User: The target is the type II toxin-antitoxin system HicB family antitoxin from Desulfobacter latus.

Target sequence: MKAEFIAIIEPSPEGGYWAMCPEIPGANGQGETIEETKLSLQQAIELILEDRREDFLRGLPQEVIQDTVMVG

Starting minibinder: SENAMAEAFRKYFNSPNFQRFLLYNGGYARKLFEKIIEVAEEEGLDDEYIELVELAAKGKFKKAAKIYNKLLVKLIERKRQ

The two are predicted to dock like this:
């Protein structure tokens, strides 16, 4: 599991910011300050990662072995 | 309606800004947009979905992201039921 992710942040012409994470497709952040925008993006990343885990685990047959590996 | 949302998606799909928004949302973003249509129709958010697609096509990604995030939450909450 990564402790940090890349945020690409663009100023909006209308004020504020938009952000995305290239490592987690579908995660978007937005806000009026960089801090707010990063928090918005963090929440989207967490939501998508948890959703992907839930989707996968929902479909497992009974005979599988679940275990964990540490990366990094 | 679902027809109106799907038509908006197809209408703007090839727009350069919309393609950039899809690219930033990743290769599975097209599949995600298709799933969001189902949720938006059932939750009465058709107009918000259409606005999202139009904003992304105009390159207004900050405003588009706000709507996208709301719809994404709805999609995921629905799966958990």
């Amino acid at each position: 599991m990564k402790a940090e992710f890349i945020a690409i942040i663009e100023p909006s012409p209308e004020g504020g910011y938009w952000a995305m994470c290239p490592e987690i497709p579908g995660a978007n952040g937005q806000g009026e300050t960089i801090e707010e925008t990063k928090l918005s993006l963090q929440q989207a990343i967490e939501l998508i990662l948890e959703d992907r885990r839930e989707d996968f685990l929902r479909g497992l047959p009974q005979e599988v072995i679940q275990d964990t590996v540490m990366v990094g | 309606s679902e027809n109106a949302m799907a038509e908006a998606f197809r209408k703007y799909f090839n727009s350069p800004n919309f393609q950039r928004f899809l690219l930033y949302n990743g290769g599975y973003a097209r599949k995600l947009f298709e799933k969001i249509i189902e949720v938006a129709e059932e939750e009465g958010l058709d107009d918000e979905y259409i606005e999202l697609v139009e904003l992304a096509a105009k390159g207004k990604f900050k405003k588009a992201a706000k709507i996208y995030n709301k719809l994404l939450v709805k999609l995921i909450e629905r799966k958990r039921q």

Model: All structures and outcomes discussed here are a model's predictions, plausible but untested by experiment.

User: What happens with histidine in place of the binder's Ala65, which sits on helix 5 against target Asn28 and Gln30?

Model: The variant scores far below the starting design, and the model cannot place it reliably on the target. Alanine probably fits a space too tight for a ring.

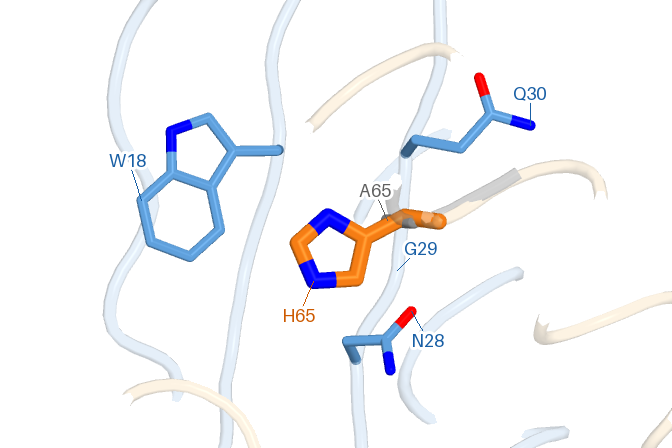
Histidine in place of Ala65 near target Asn28 and Gln30, with the old side chain gray, the new one orange and target residues blue. The close-ups each come from a single predicted structure, whose polar contacts are dashed; only those that persist from model to model count as bonds in the text.

User: Binder Phe61, also on helix 5, rests against target Trp18. What about glutamate in its place?

Model: The modelled interface deteriorates sharply, leaving no dependable pose. A charged carboxylate is likely a poor substitute for an aromatic ring against tryptophan.

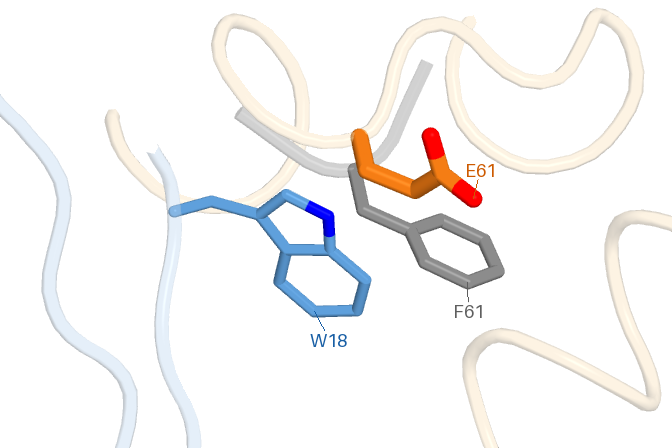
Glutamate in place of Phe61, beside target Trp18.

User: And histidine in place of Phe61, with serine in place of Tyr68? That helix 5 tyrosine touches target Gly26 and Asn28 and hydrogen-bonds to the glycine's backbone.

Model: This pair scores far below the start. No trustworthy arrangement emerges. Both edits remove nonpolar surface, which may matter, but their effects cannot be separated.

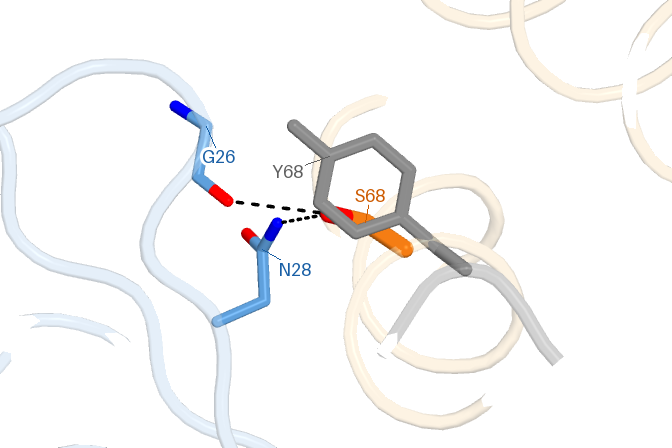
Serine in place of Tyr68, with target Gly26 and Asn28.

User: What about leucine in place of Phe61 and glutamine in place of Asn25, a binder loop residue hydrogen-bonded to target Gly26 and Asn28?

Model: The modelled interface deteriorates greatly from the start, and the binder's position becomes uncertain. Every variant lacking Phe61 fares badly, suggesting that target Trp18 favors the phenyl ring, though the loop edit could contribute here.

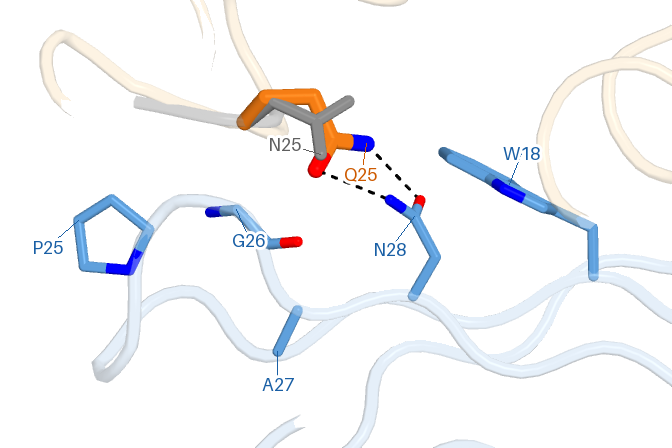
Glutamine in place of Asn25, near target Pro25, Gly26 and Asn28.

User: Binder Leu23 lies in a loop, without lasting target contact. What does glycine in its place do?

Model: It scores above the start and becomes the best design so far. Gly23 only grazes target Met20. Binder Lys62 trades contact with target Gly16 for Gln30, and binder Asn69 gains a hydrogen bond to target Ser40. Glycine's flexibility may let the binder settle differently.

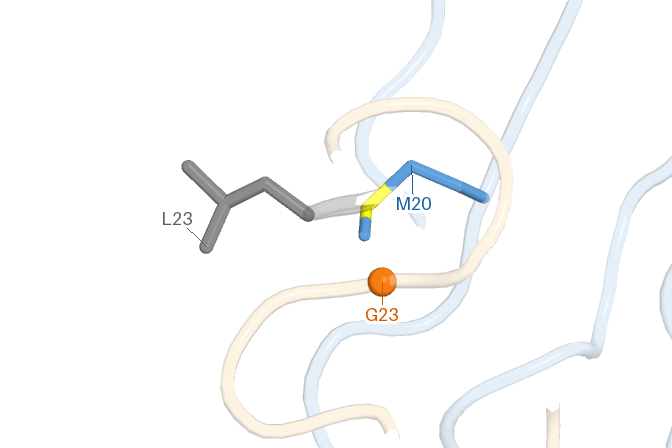
Glycine in place of Leu23, near target Met20.

User: Keeping Gly23, what about phenylalanine in place of Leu22 and glutamate in place of Gly27? Leu22, on helix 2, shares a backbone hydrogen bond with target Gly26; Gly27, on helix 3, has no regular target partner.

Model: The variant scores about level with the best design so far, so neither edit stays. The backbone bond, which needs no particular side chain, persists, and Glu27 finds no stable contact.

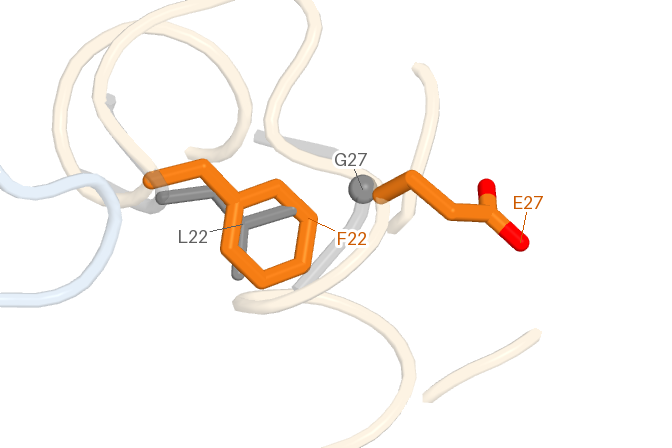
Phenylalanine in place of Leu22 and glutamate in place of Gly27, with no target residue near enough to draw.

User: On helix 5, Leu72 touches target Ile48, and Arg80 forms a salt bridge with target Glu50. What about phenylalanine in place of Leu72 and histidine in place of Arg80?

Model: Together they score below the best design so far. Phe72 reaches target Leu47, Ile48 and Asp51, while His80 hydrogen-bonds to Glu50. The lost salt bridge or crowding by the larger ring could be responsible.

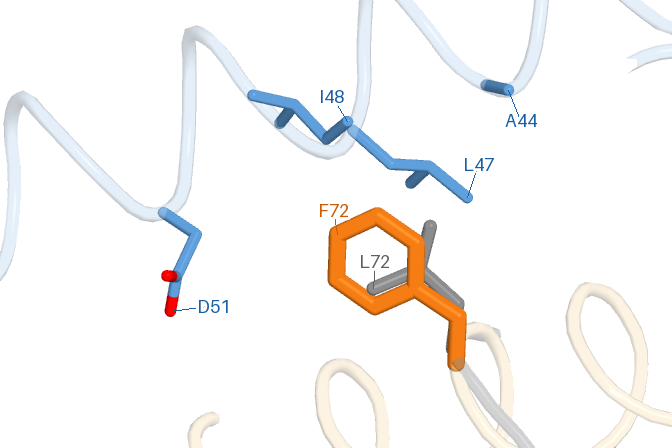
Phenylalanine in place of Leu72, among target Ala44, Leu47, Ile48 and Asp51.

User: What about serine in place of the binder's own Gly26, a loop residue without steady contact, and glutamine in place of Tyr68, which touches and hydrogen-bonds to target Gly26?

Model: The modelled interface improves, and both edits carry forward. Ser26 meets target Pro25, while Gln68 keeps the bond to the target's Gly26 backbone and adds one to Asn28. Binder Arg20 and Ala65 also gain contact with target Trp18 and Asn28, respectively. An amide plausibly suits this polar spot, but either edit could account for the gain.

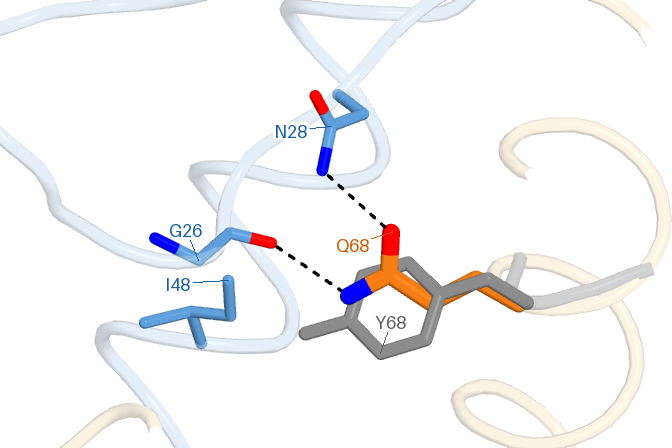
Glutamine in place of Tyr68, with target Gly26, Asn28 and Ile48.

User: Suppose phenylalanine in place of Leu22, whose backbone bonds to target Gly26, comes with lysine in place of Glu38, a helix 3 residue lacking steady target contact?

Model: That variant scores above the best design so far and replaces it. Phe22 merely brushes target Pro25 and Gly26, and Lys38 has no lasting partner. Binder Lys35 now lies against target Asp51, while binder Tyr28 loses target Ile48 and Asp51. The charge reversal may suit this acidic target surface, but neither edit is tested alone.

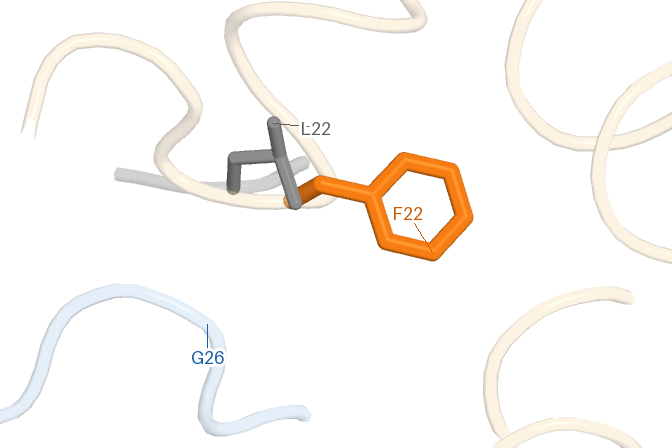
Phenylalanine in place of Leu22, near target Gly26.

User: Binder Asn69, on helix 5, hydrogen-bonds to the backbone of target Asn28. How does tyrosine fare in its place?

Model: The modelled interface deteriorates. Tyr69 lies against target Gln43, Ala44 and Leu47, but the backbone bond disappears, and binder Leu72 loses Leu47. The new packing apparently cannot make up for what it displaces.

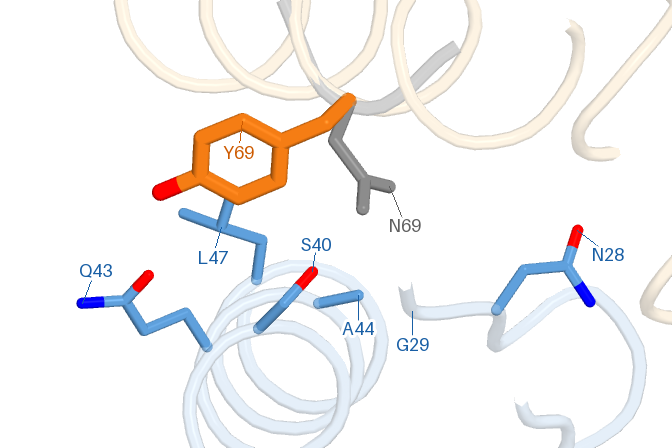
Tyrosine in place of Asn69, near target Asn28, Gln43, Ala44 and Leu47.

User: And histidine in place of Lys62? This helix 5 lysine touches target Ser12, Glu14 and Gln30, hydrogen-bonds to the Gly15 backbone and forms a salt bridge with Glu32.

Model: It scores below the best design so far. His62 retains only target Ser12, through packing and a hydrogen bond. Shorter and mostly neutral, histidine probably lacks the reach and charge this site favors.

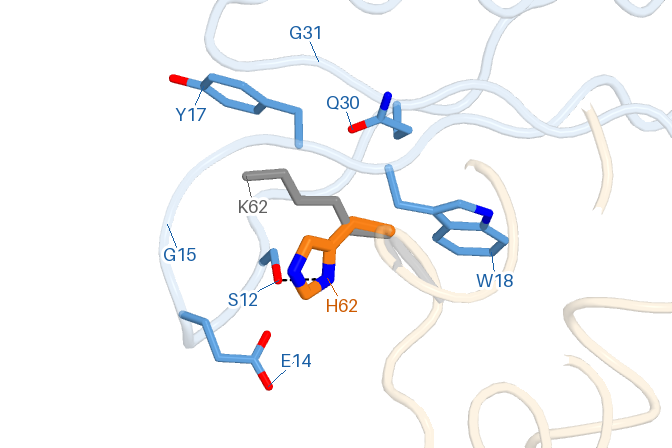
Histidine in place of Lys62, near target Ser12, Glu14, Gly15 and Gln30.

User: What about isoleucine in place of the binder's Gln68, which hydrogen-bonds to target Gly26 and Asn28?

Model: With this edit the modelled interface deteriorates. Ile68 makes only glancing contact with target Gly26, and binder Leu72 loses target Ala44 and Leu47. A hydrocarbon side chain can form neither hydrogen bond, which likely explains the decline.

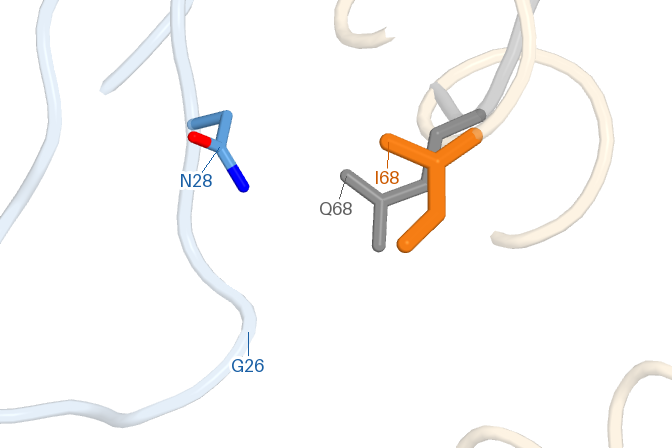
Isoleucine in place of Gln68, beside target Gly26 and Asn28.

User: Binder Lys79, on helix 5, forms salt bridges with target Asp51, Glu54 and Asp55, but sits near the target's positive Arg58. What does tyrosine in its place do?

Model: The variant scores below the best design so far. Tyr79 touches Asp51 and Glu54 and hydrogen-bonds to Asp51, but the salt bridges are gone. Attraction to the acidic cluster seems to outweigh repulsion from Arg58.

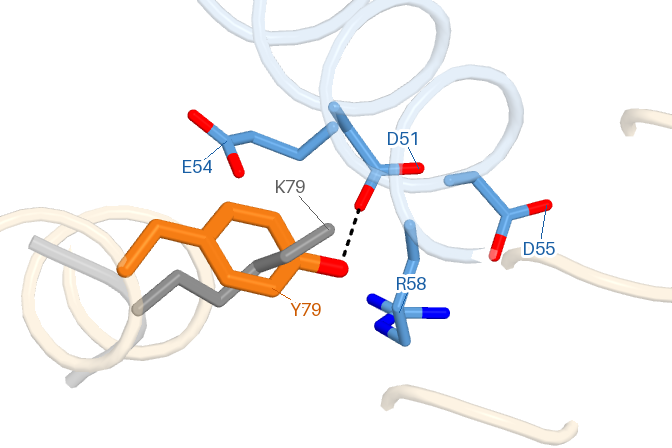
Tyrosine in place of Lys79, with target Asp51, Glu54, Asp55 and Arg58.

User: What about methionine in place of Glu2 and histidine in place of Tyr12? Both lie on the binder's helix 1, without consistent target contact.

Model: The modelled interface deteriorates, although neither new residue engages the target. Some contacts shift elsewhere, but they offer no clear explanation.

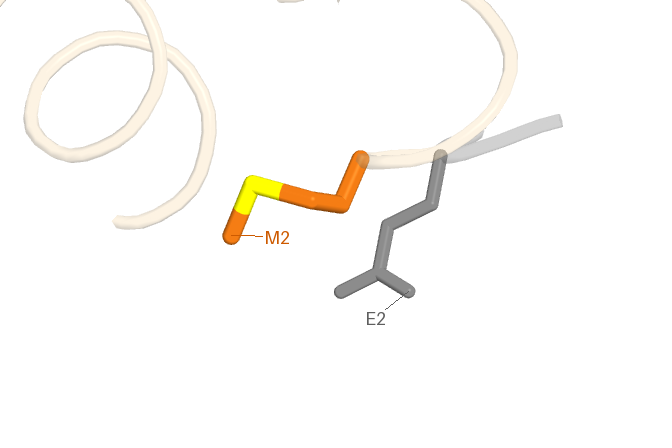
Methionine in place of Glu2, with no target residue within drawing range.

User: And aspartate in place of Asn69, the binder residue bonded to the backbone of target Asn28?

Model: This scores far below the best design so far. Asp69 hydrogen-bonds to target Ser40 instead. Aspartate lacks asparagine's hydrogen-bond donor and brings negative charge to an acidic target. Since tyrosine also loses the backbone bond, that bond probably matters, with charge perhaps adding to the cost here.

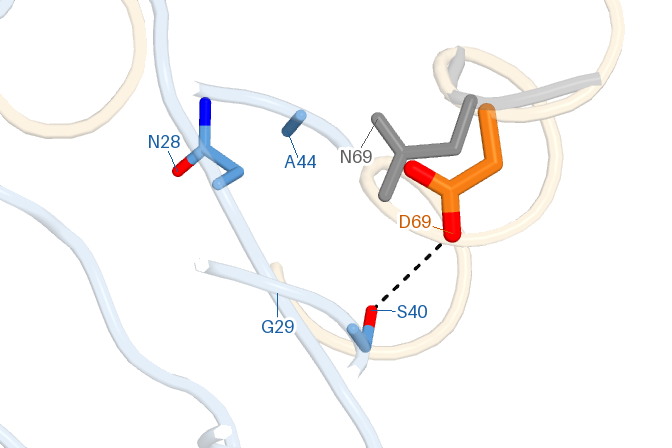
Aspartate in place of Asn69, near target Asn28, Gly29, Ser40 and Ala44.

User: What about tyrosine in place of Phe21 and isoleucine in place of Leu72? Phe21, on helix 2, touches target Asn28 and bonds to it through its own backbone; Leu72 nestles against target Ala44, Leu47 and Ile48.

Model: The pair scores below the best design so far. Tyr21 touches target Trp18 and Asn28 without the hydrogen bond, binder Arg20 loses Trp18, and Ile72 loses Ala44. Either the added hydroxyl or the altered branching might disturb a close fit.

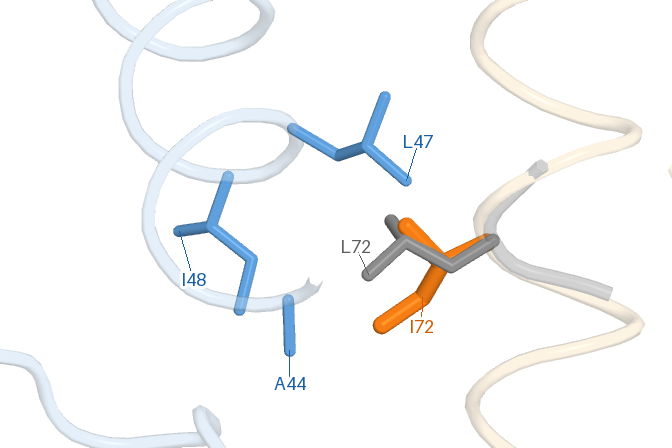
Isoleucine in place of Leu72, with target Ala44, Leu47 and Ile48.

User: How about aspartate in place of Glu34 on helix 3 and isoleucine in place of Val53 on helix 4? Neither binder position has a regular target contact.

Model: The modelled interface is essentially unchanged, and the edits are not kept. Both are conservative and still make no lasting contact, which probably explains the result.

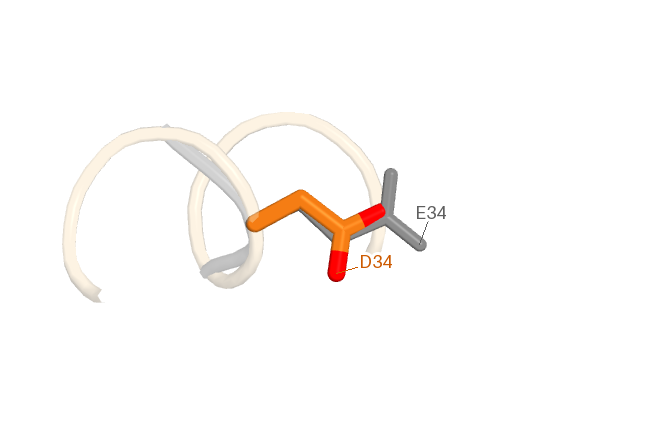
Aspartate in place of Glu34, with no target residue close enough to show.

User: Binder Leu75, on helix 5, only skims target Asp51. What happens with asparagine in its place?

Model: The variant scores far below the best design so far. Asn75 hydrogen-bonds to Asp51, but binder Gln68 loses its bond to target Asn28, and binder Arg20 loses target Trp18. Asparagine is polar and less suited to helices, so it may unsettle helix 5.

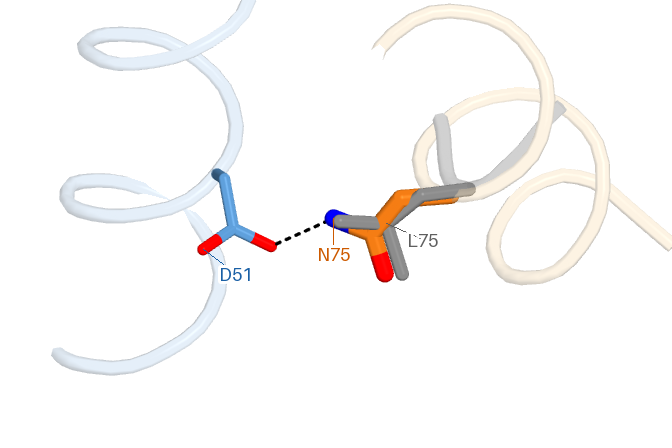
Asparagine in place of Leu75, beside target Asp51.

User: Which design is best overall?

Model: It carries phenylalanine in place of Leu22, glycine in place of Leu23, serine in place of Gly26, lysine in place of Glu38 and glutamine in place of Tyr68. It scores far above the start, with a confidently predicted interface.

Final sequence: SENAMAEAFRKYFNSPNFQRFFGYNSGYARKLFEKIIKVAEEEGLDDEYIELVELAAKGKFKKAAKIQNKLLVKLIERKRQ

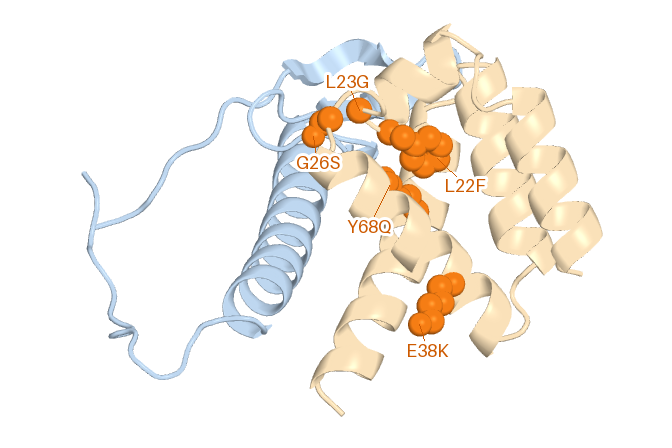
The whole final complex, with the target pale blue, the binder pale orange and side chains that differ from the start as orange spheres.

User: What does this target want from a binder?

Model: The predictions favor an interface carried mainly by helix 5. Its nonpolar contacts are Phe61 against target Trp18, a small Ala65 against target Asn28 and Gln30, and Leu72 against target Ala44, Leu47 and Ile48, though Leu72 is never edited alone. Neutral amides at binder positions 68 and 69 supply hydrogen bonds to target Gly26 and Asn28. Long, positive side chains suit the acidic patches: Lys62 for target Glu32, and Lys79 for target Asp51, Glu54 and Asp55. Glycine at binder position 23 and leucine at 75 are also favored, despite little direct contact.

The predictions argue against bulk at 65, negative charge at 61 or 69, and trading hydrogen bonds or salt bridges for extra packing.